Student: What is the starting design, and how does it sit on its target?

Tutor: It is an antibody Fv against the gliding motility protein GldC from Chitinophagaceae. All structures and binding effects here are model predictions, not experimental findings.

Target: MHKSTISIDVVLDDNKVPDHISWKASDSSADDAQAAKAMMVAFWDSADKSALRMDLWTKDMMVDEMGDFFYQTLSSMSDTLKRATNYGDLAEDLKAFSKTFNEKFRAKQIAENKAD

Starting design: VH: QVQLQQSDAELVKPGASVKISCKASGYKNKNYQIHWVKQKPEQGLEWIGYINVEYGRTKYNEKFKGKATLTADKSSSTAYMQLNSLTSEDSAVYFCKMYIFDYWGQGTTLTVSS VL: DIVMTQSQKFMSTSLGNRVSVTCKASQNVNMNVAWFQQKPGQSPKTLIYSADMRASGVPDRFTGSGSGTDFTLTINNVQSEDLAEYFCQQSHSLPYTFGGGTKLEIK

Predicted complex (target, then binder):
Amino acid sequence: MHKSTISIDVVLDDNKVPDHISWKASDSSADDAQAAKAMMVAFWDSADKSALRMDLWTKDMMVDEMGDFFYQTLSSMSDTLKRATNYGDLAEDLKAFSKTFNEKFRAKQIAENKAD
Amino acid sequence: QVQLQQSDAELVKPGASVKISCKASGYKNKNYQIHWVKQKPEQGLEWIGYINVEYGRTKYNEKFKGKATLTADKSSSTAYMQLNSLTSEDSAVYFCKMYIFDYWGQGTTLTVSS
Amino acid sequence: DIVMTQSQKFMSTSLGNRVSVTCKASQNVNMNVAWFQQKPGQSPKTLIYSADMRASGVPDRFTGSGSGTDFTLTINNVQSEDLAEYFCQQSHSLPYTFGGGTKLEIK
Repeated sequence: MHKSTISIDVVLDDNKVPDHISWKASDSSADDAQAAKAMMVAFWDSADKSALRMDLWTKDMMVDEMGDFFYQTLSSMSDTLKRATNYGDLAEDLKAFSKTFNEKFRAKQIAENKAD
Repeated sequence: QVQLQQSDAELVKPGASVKISCKASGYKNKNYQIHWVKQKPEQGLEWIGYINVEYGRTKYNEKFKGKATLTADKSSSTAYMQLNSLTSEDSAVYFCKMYIFDYWGQGTTLTVSS
Repeated sequence: DIVMTQSQKFMSTSLGNRVSVTCKASQNVNMNVAWFQQKPGQSPKTLIYSADMRASGVPDRFTGSGSGTDFTLTINNVQSEDLAEYFCQQSHSLPYTFGGGTKLEIK
């Protein structure tokens, strides 16, 4: 039996907007907390059959960073799905969507930045 | 179109300081980063650091701490890089770049000569 | 710092051929690799982002592949305008670092 602790600190500004996010794992060899500009955490409550989510990001998180964060998260979820279920075809579908999302996100950013 | 316009080439003496500018135009978002990259002749590229133009937050490559200082003027959408205590090793072309997208400045050539 | 190594500094080829430029990271960088093209006297231009995604306006003959530590830029049907230097860059962790570059010559 082994206990592992993950600590997340969120510093809020006067408007209750995250200004800084840091995290640390007790089993990590790193001595210092790690900074993050965004986080997505989900807890599966099997009694209620629902996910409790905590999605936070700092005020200087950029829109294109957010797109990249979503892309990489979706891609990582495909790997997790394969490991957890061994449904390789569904995992590949999710991976393929992550790439489509990334392309569409960038196209939208480019289109929004062209002058009228 | 998004454009990054850098200040003109500089010829300076050792020990002086220089301030290179990078003006962004045509970008709709105010929350963006300007990255600075050094290129010496016949050598690779080195990442110097970035500044978030809206919030003024910076990150530096440790190699350039003390050498480079990044600032920004949000109202004019202009980022600045000051290089201090110049030596011949600082002679290079310096580029500004907007994060992720293919928006590069034209480059600013710095020549440090006695 | 993560070292990005492009083992070939020069490559020579003929029009219409296929060439591959390689880049090796000193540690895992996932898919956080970009490829840039730089012609003499010009700023770099992004060809590939996220290891295998083509930037807007980049011809289909440019493809990126790889993940983790080994990355490849492939140029199919080489054209005369592909005479340039090619750099990889990792954006996985600070400081961001570039490969040393590969100059492509066309005979």

Numbering runs sequentially along each chain. Heavy CDR-H1 and CDR-H2 meet the target loop from Lys59 to Met62, and CDR-H1 also reaches target Asn113. CDR-H3 rests against helical target residues Asp64, Arg106 and Gln109, while the light chain contacts target Gln72, Lys99, Glu103 and Arg106.

Student: What happens in the trial of heavy Asn52 to Ile?

Tutor: It is predicted to be deleterious. This CDR-H2 asparagine only grazes target Asp60 and Met62, yet with isoleucine the complex cannot be placed reliably. A branched hydrophobic group may fit poorly here.

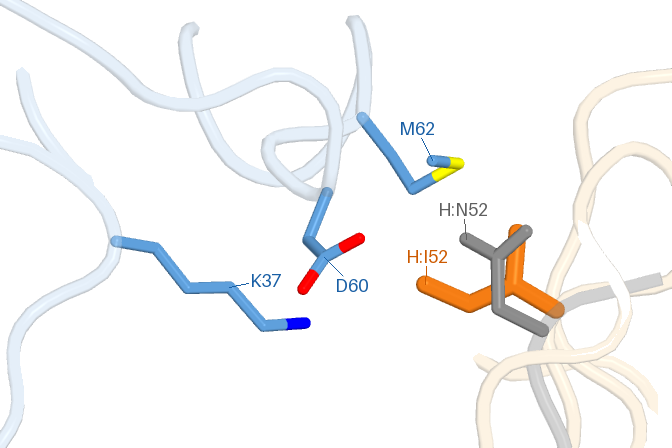
Heavy Asn52 to Ile near target Lys37, Asp60 and Met62, with the old side chain gray, the new one orange and target residues blue. Only one of the repeated predictions is pictured each time, with dashes for its possible hydrogen bonds; only those that persist from model to model count as bonds in the text.

Student: And heavy Tyr32 to Ile?

Tutor: That is predicted to be neutral, so the starting design remains the current lead. Either side chain just brushes target Met62 from CDR-H1, suggesting the ring adds little.

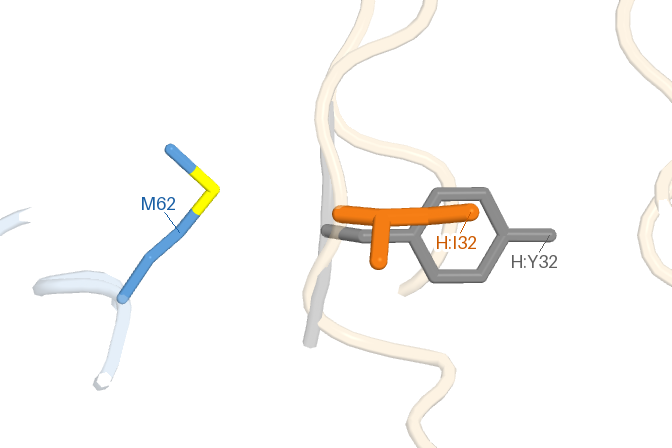
Heavy Tyr32 to Ile beside target Met62.

Student: What about heavy Tyr103 to Val?

Tutor: This is also predicted to be neutral and is not kept. Neither residue makes lasting target contact from this CDR-H3 position, though light Met53 gains packing against target Asn102.

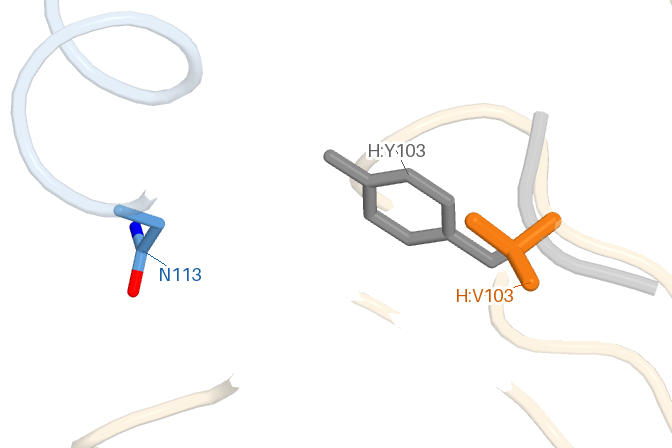
Heavy Tyr103 to Val, shown with target Asn113.

Student: How do heavy Asn31 to Arg and heavy Ile100 to Tyr fare together?

Tutor: The pair is predicted to be deleterious. In CDR-H1, arginine preserves the hydrogen bond to target Met61's backbone but loses packing on Met62. In CDR-H3, tyrosine trades packing on target Arg106 for Asp68 and a backbone hydrogen bond to Arg106. Despite new bonds elsewhere, heavy Tyr55 and Arg57 loosen their hold on the target loop, which may explain the cost.

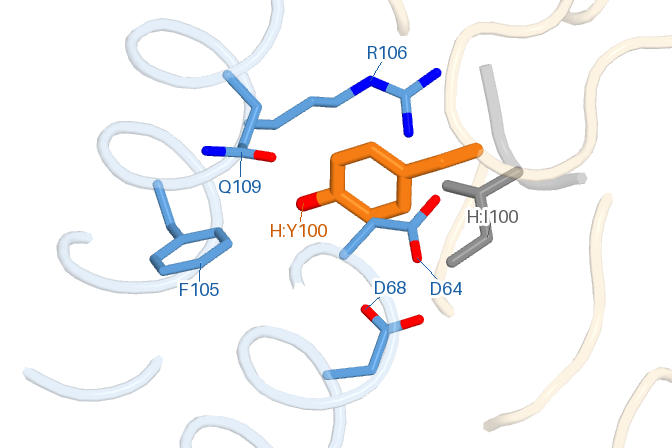
Heavy Ile100 to Tyr among target Asp64, Asp68, Phe105, Arg106 and Gln109.

Student: Heavy Asn29 to Leu with heavy Tyr55 to Ile?

Tutor: They are predicted to be strongly deleterious, leaving no dependable pose. Heavy Asn29 hardly meets the target, whereas heavy Tyr55 lies against target Lys59 and Asp60 and hydrogen-bonds to Lys59's backbone. Losing that ring is a plausible cause, but untested alone.

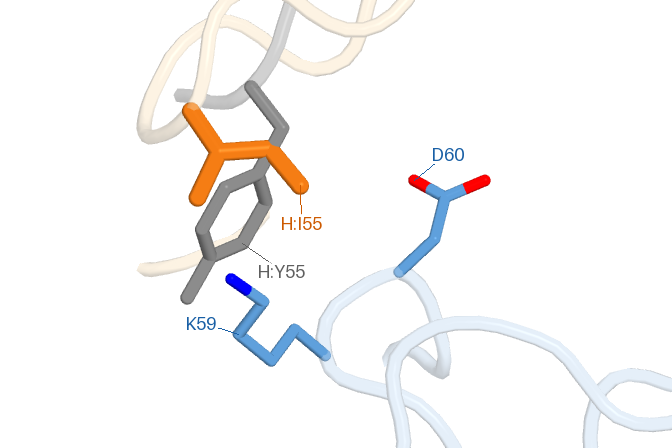
Heavy Tyr55 to Ile beside target Lys59 and Asp60.

Student: Heavy Asn31 to Ser with heavy Phe101 to Leu?

Tutor: This combination is predicted to be strongly deleterious, and its placement is uncertain. The asparagine engages target Met61 and Met62, and the CDR-H3 phenylalanine covers target Asp64 and Gln109. Both side chains shrink, so either could be responsible.

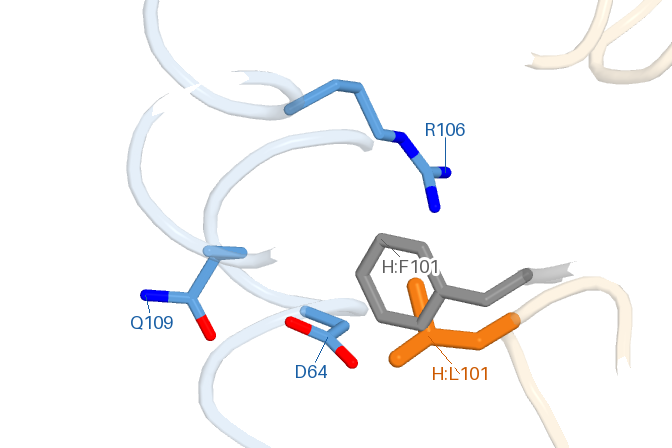
Heavy Phe101 to Leu near target Asp64, Arg106 and Gln109.

Student: What of heavy Asn52 to Lys with heavy Phe101 to Tyr?

Tutor: These too are predicted to be strongly deleterious, with no trustworthy pose. Both substitutions at heavy 52 accompany a decline, hinting that this spot near target Asp60 prefers a small polar residue, though the added hydroxyl at heavy 101 could contribute.

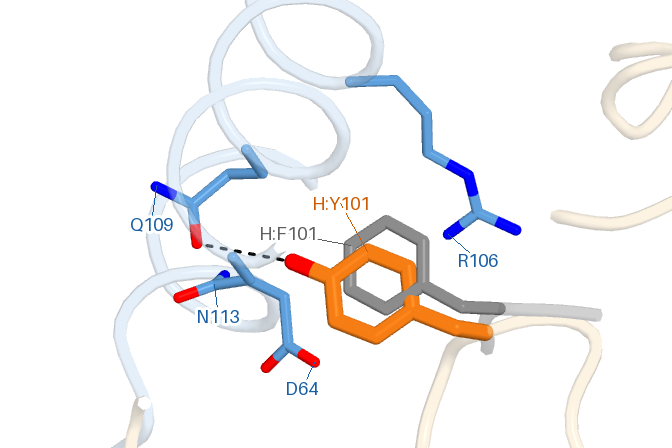
Heavy Phe101 to Tyr near target Asp64, Arg106, Gln109 and Asn113.

Student: And heavy Tyr27 to Ile?

Tutor: The mutation is predicted to be deleterious. Both residues rest on target Asn113, so the contacts do not explain it. The ring may help shape CDR-H1.

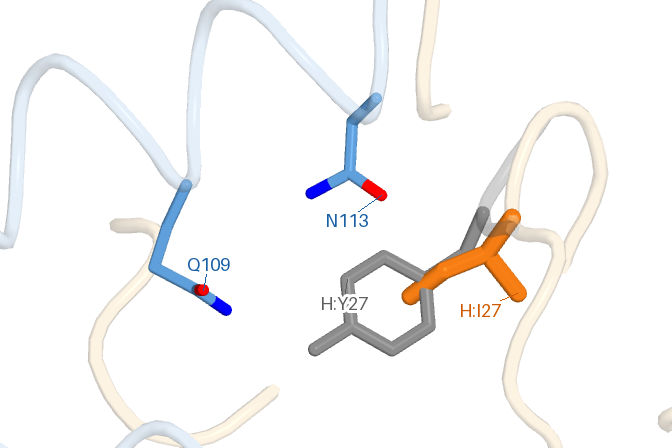
Heavy Tyr27 to Ile beside target Gln109 and Asn113.

Student: How about heavy Tyr99 to Phe with heavy Ile100 to Arg?

Tutor: Together they are predicted to be neutral, and neither is kept. The CDR-H3 phenylalanine still lies on target Met62. Arginine forms a salt bridge with target Asp68 and bonds through its backbone to Arg106. Other hydrogen bonds appear, but heavy Tyr55 loses its own, so gains and losses may cancel.

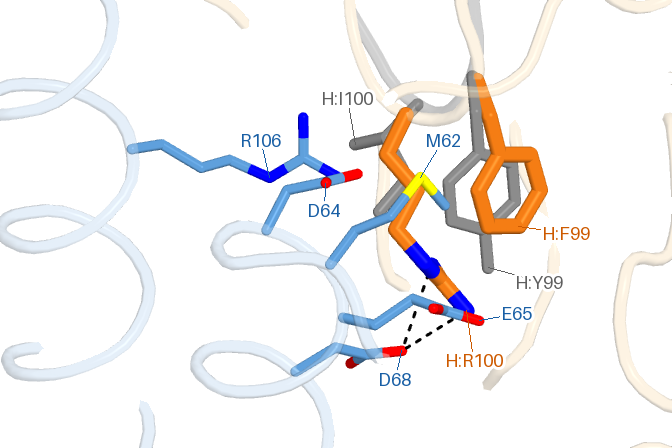
Heavy Tyr99 to Phe and Ile100 to Arg with target Met62, Asp64, Glu65, Asp68 and Arg106.

Student: Heavy Gly26 to Glu with light Asn32 to Phe?

Tutor: That pairing is predicted to be deleterious. The CDR-H1 glutamate gains packing and a backbone hydrogen bond with target Ala115. In CDR-L1, a hydrogen bond to target Gln72 gives way to packing. Losing that polar partner, or glycine's flexibility, could outweigh the gain.

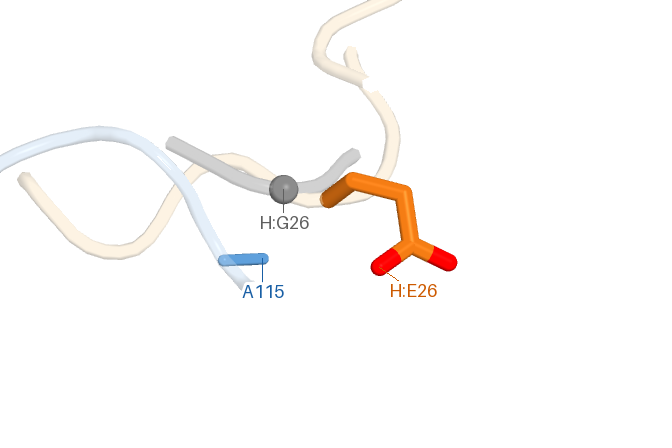
Heavy Gly26 to Glu beside target Ala115.

Student: Heavy Arg57 to Gln with light Tyr49 to Gln?

Tutor: They are predicted to be strongly deleterious, and no convincing pose remains. Glutamine cannot make the CDR-H2 arginine's salt bridges to target Asp19 and Asp60, and it lacks the framework ring that lies against target Arg106. Either loss could matter.

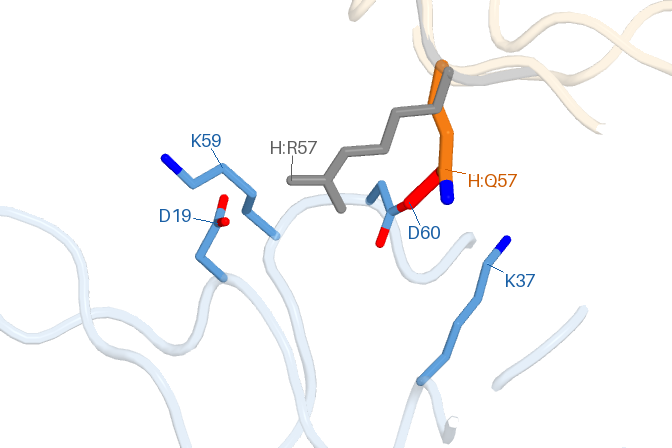
Heavy Arg57 to Gln among target Asp19, Lys37, Lys59 and Asp60.

Student: What about heavy Tyr55 to Phe with heavy Ile100 to Arg?

Tutor: This trial is predicted to be beneficial and becomes the current lead. Phenylalanine gives up the hydrogen bond but still covers target Lys59 and Asp60. Arginine lies along target Asp64 and Asp68 and hydrogen-bonds to Asn102, while light Ser50 also gains a bond to Asn102. Positive charge plausibly suits this acidic patch despite nearby target Arg106, though neither mutation is isolated.

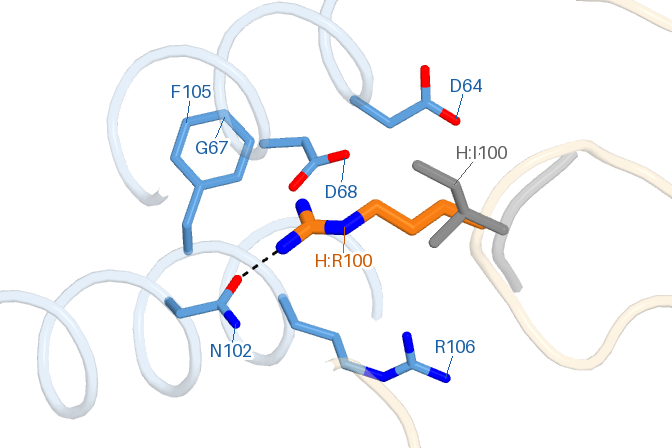
Heavy Ile100 to Arg among target Asp64, Gly67, Asp68, Asn102, Phe105 and Arg106.

Student: On that design, heavy Phe101 to Leu with light Met53 to Gln?

Tutor: The pair is predicted to be beneficial, and both join the current lead. Leucine covers less surface, touching only target Gln109. The CDR-L2 glutamine leaves target Glu103 and hydrogen-bonds to Asn102 and Lys99's backbone, as methionine cannot. Heavy Arg100 swaps its Asn102 bond for a salt bridge with target Asp68. Better polar pairing may explain the gain. Leucine's acceptability here also casts suspicion on heavy Ser31 earlier, although the background differs.

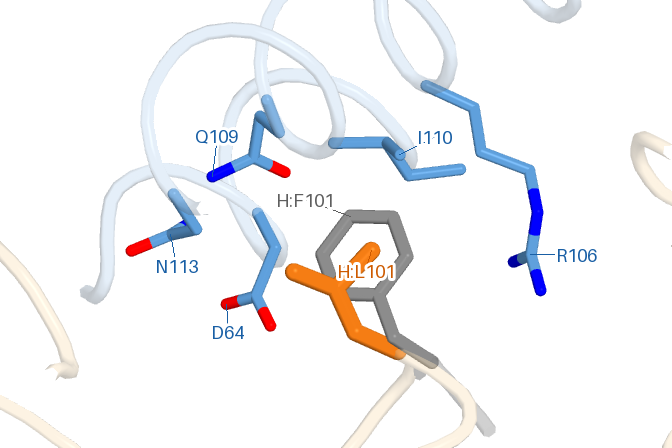
Heavy Phe101 to Leu near target Asp64, Arg106, Gln109, Ile110 and Asn113.

Student: And light Tyr49 to Asn?

Tutor: It is predicted to be strongly deleterious. Asparagine still touches target Arg106, but heavy Lys28 loses target Glu112 and Asn113, and heavy Leu101 loses Gln109. The ring may steady the wider interface.

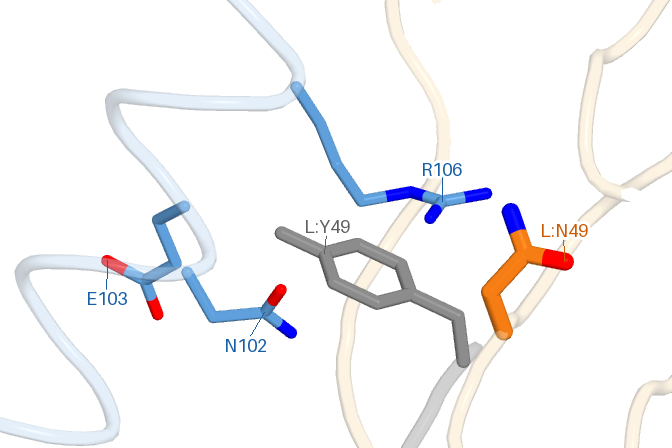
Light Tyr49 to Asn with target Asn102, Glu103 and Arg106.

Student: Light Tyr49 to Thr?

Tutor: Threonine is likewise predicted to be strongly deleterious. It hydrogen-bonds to target Arg106, but heavy Arg100 loses its bond there, light Ser50 lets go of target Asn102, and heavy Tyr99 leaves target Glu65. Small polar groups apparently cannot replace a broad aromatic face against arginine.

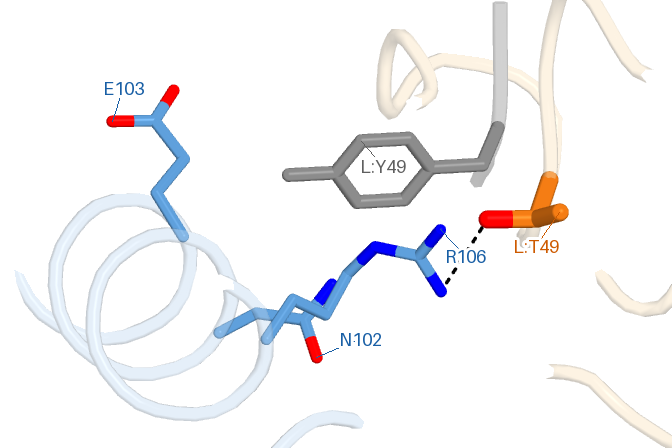
Light Tyr49 to Thr with target Asn102, Glu103 and Arg106.

Student: What does heavy Tyr99 to Phe do alone?

Tutor: It is predicted to be deleterious. Packing on target Met62 and Glu65 persists, while heavy Leu101 slips off target Gln109. The hydroxyl may suit these acidic surroundings, and its removal may have masked a gain from heavy Arg100 earlier.

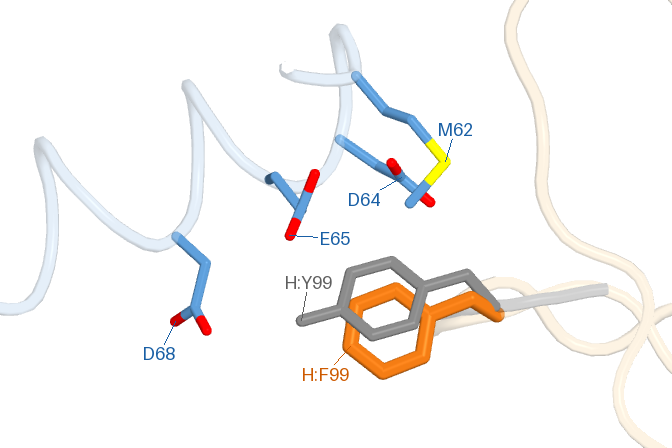
Heavy Tyr99 to Phe near target Met62, Asp64, Glu65 and Asp68.

Student: And heavy Gln33 to Glu?

Tutor: This mutation is predicted to be beneficial and is kept. The similarly sized CDR-H1 glutamate stays against target Met62 and adds a salt bridge to target Lys37, which seems to outweigh repulsion from target Glu65.

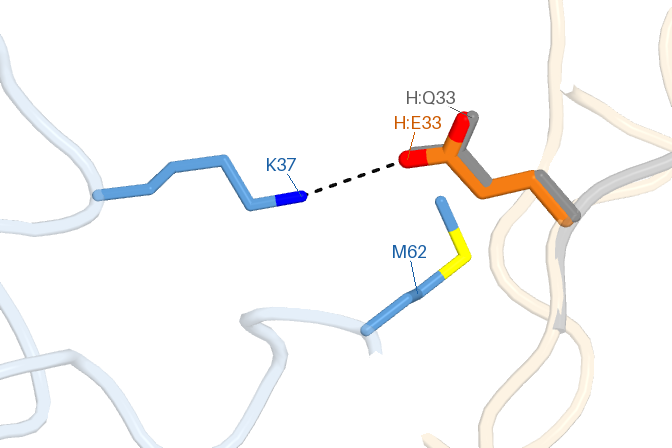
Heavy Gln33 to Glu with target Lys37 and Met62.

Student: Which design is best overall?

Tutor: The one carrying heavy Glu33, Phe55, Arg100 and Leu101 with light Gln53. It is predicted to be a large improvement on the start, with a confidently modelled interface.

Final design: VH: QVQLQQSDAELVKPGASVKISCKASGYKNKNYEIHWVKQKPEQGLEWIGYINVEFGRTKYNEKFKGKATLTADKSSSTAYMQLNSLTSEDSAVYFCKMYRLDYWGQGTTLTVSS VL: DIVMTQSQKFMSTSLGNRVSVTCKASQNVNMNVAWFQQKPGQSPKTLIYSADQRASGVPDRFTGSGSGTDFTLTINNVQSEDLAEYFCQQSHSLPYTFGGGTKLEIK

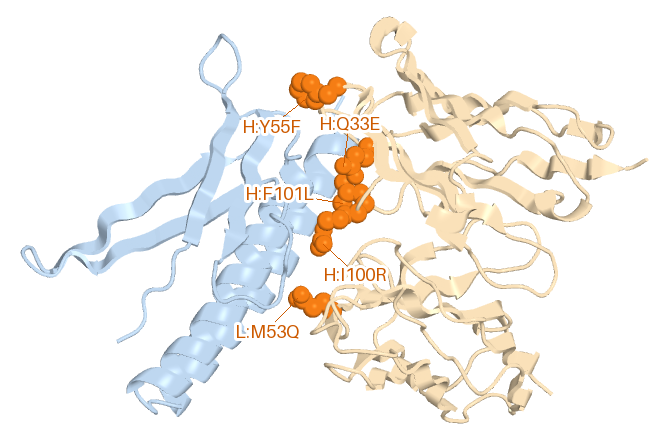
The final complex, with the target pale blue, the binder pale orange and side chains that differ from the start as orange spheres.

Student: So what does this target want from a binder?

Tutor: The predictions favor complementary charges: glutamate at heavy 33 for target Lys37 and, less certainly, arginines at heavy 57 for target Asp19 and Asp60 and at heavy 100 for target Asp68. They favor tyrosine at light 49 against target Arg106, at heavy 99 over Met62 and at heavy 27 by Asn113, and probably a ring at heavy 55. Amides appear suitable at heavy 31 and 52 along the target loop, light 32 by target Gln72 and light 53 by target Asn102. Heavy 32 and 103 tolerate the smaller residues tried. Avoid shrinking light Tyr49, replacing heavy Tyr27 with isoleucine, removing heavy Tyr99's hydroxyl or adding bulk at heavy 52.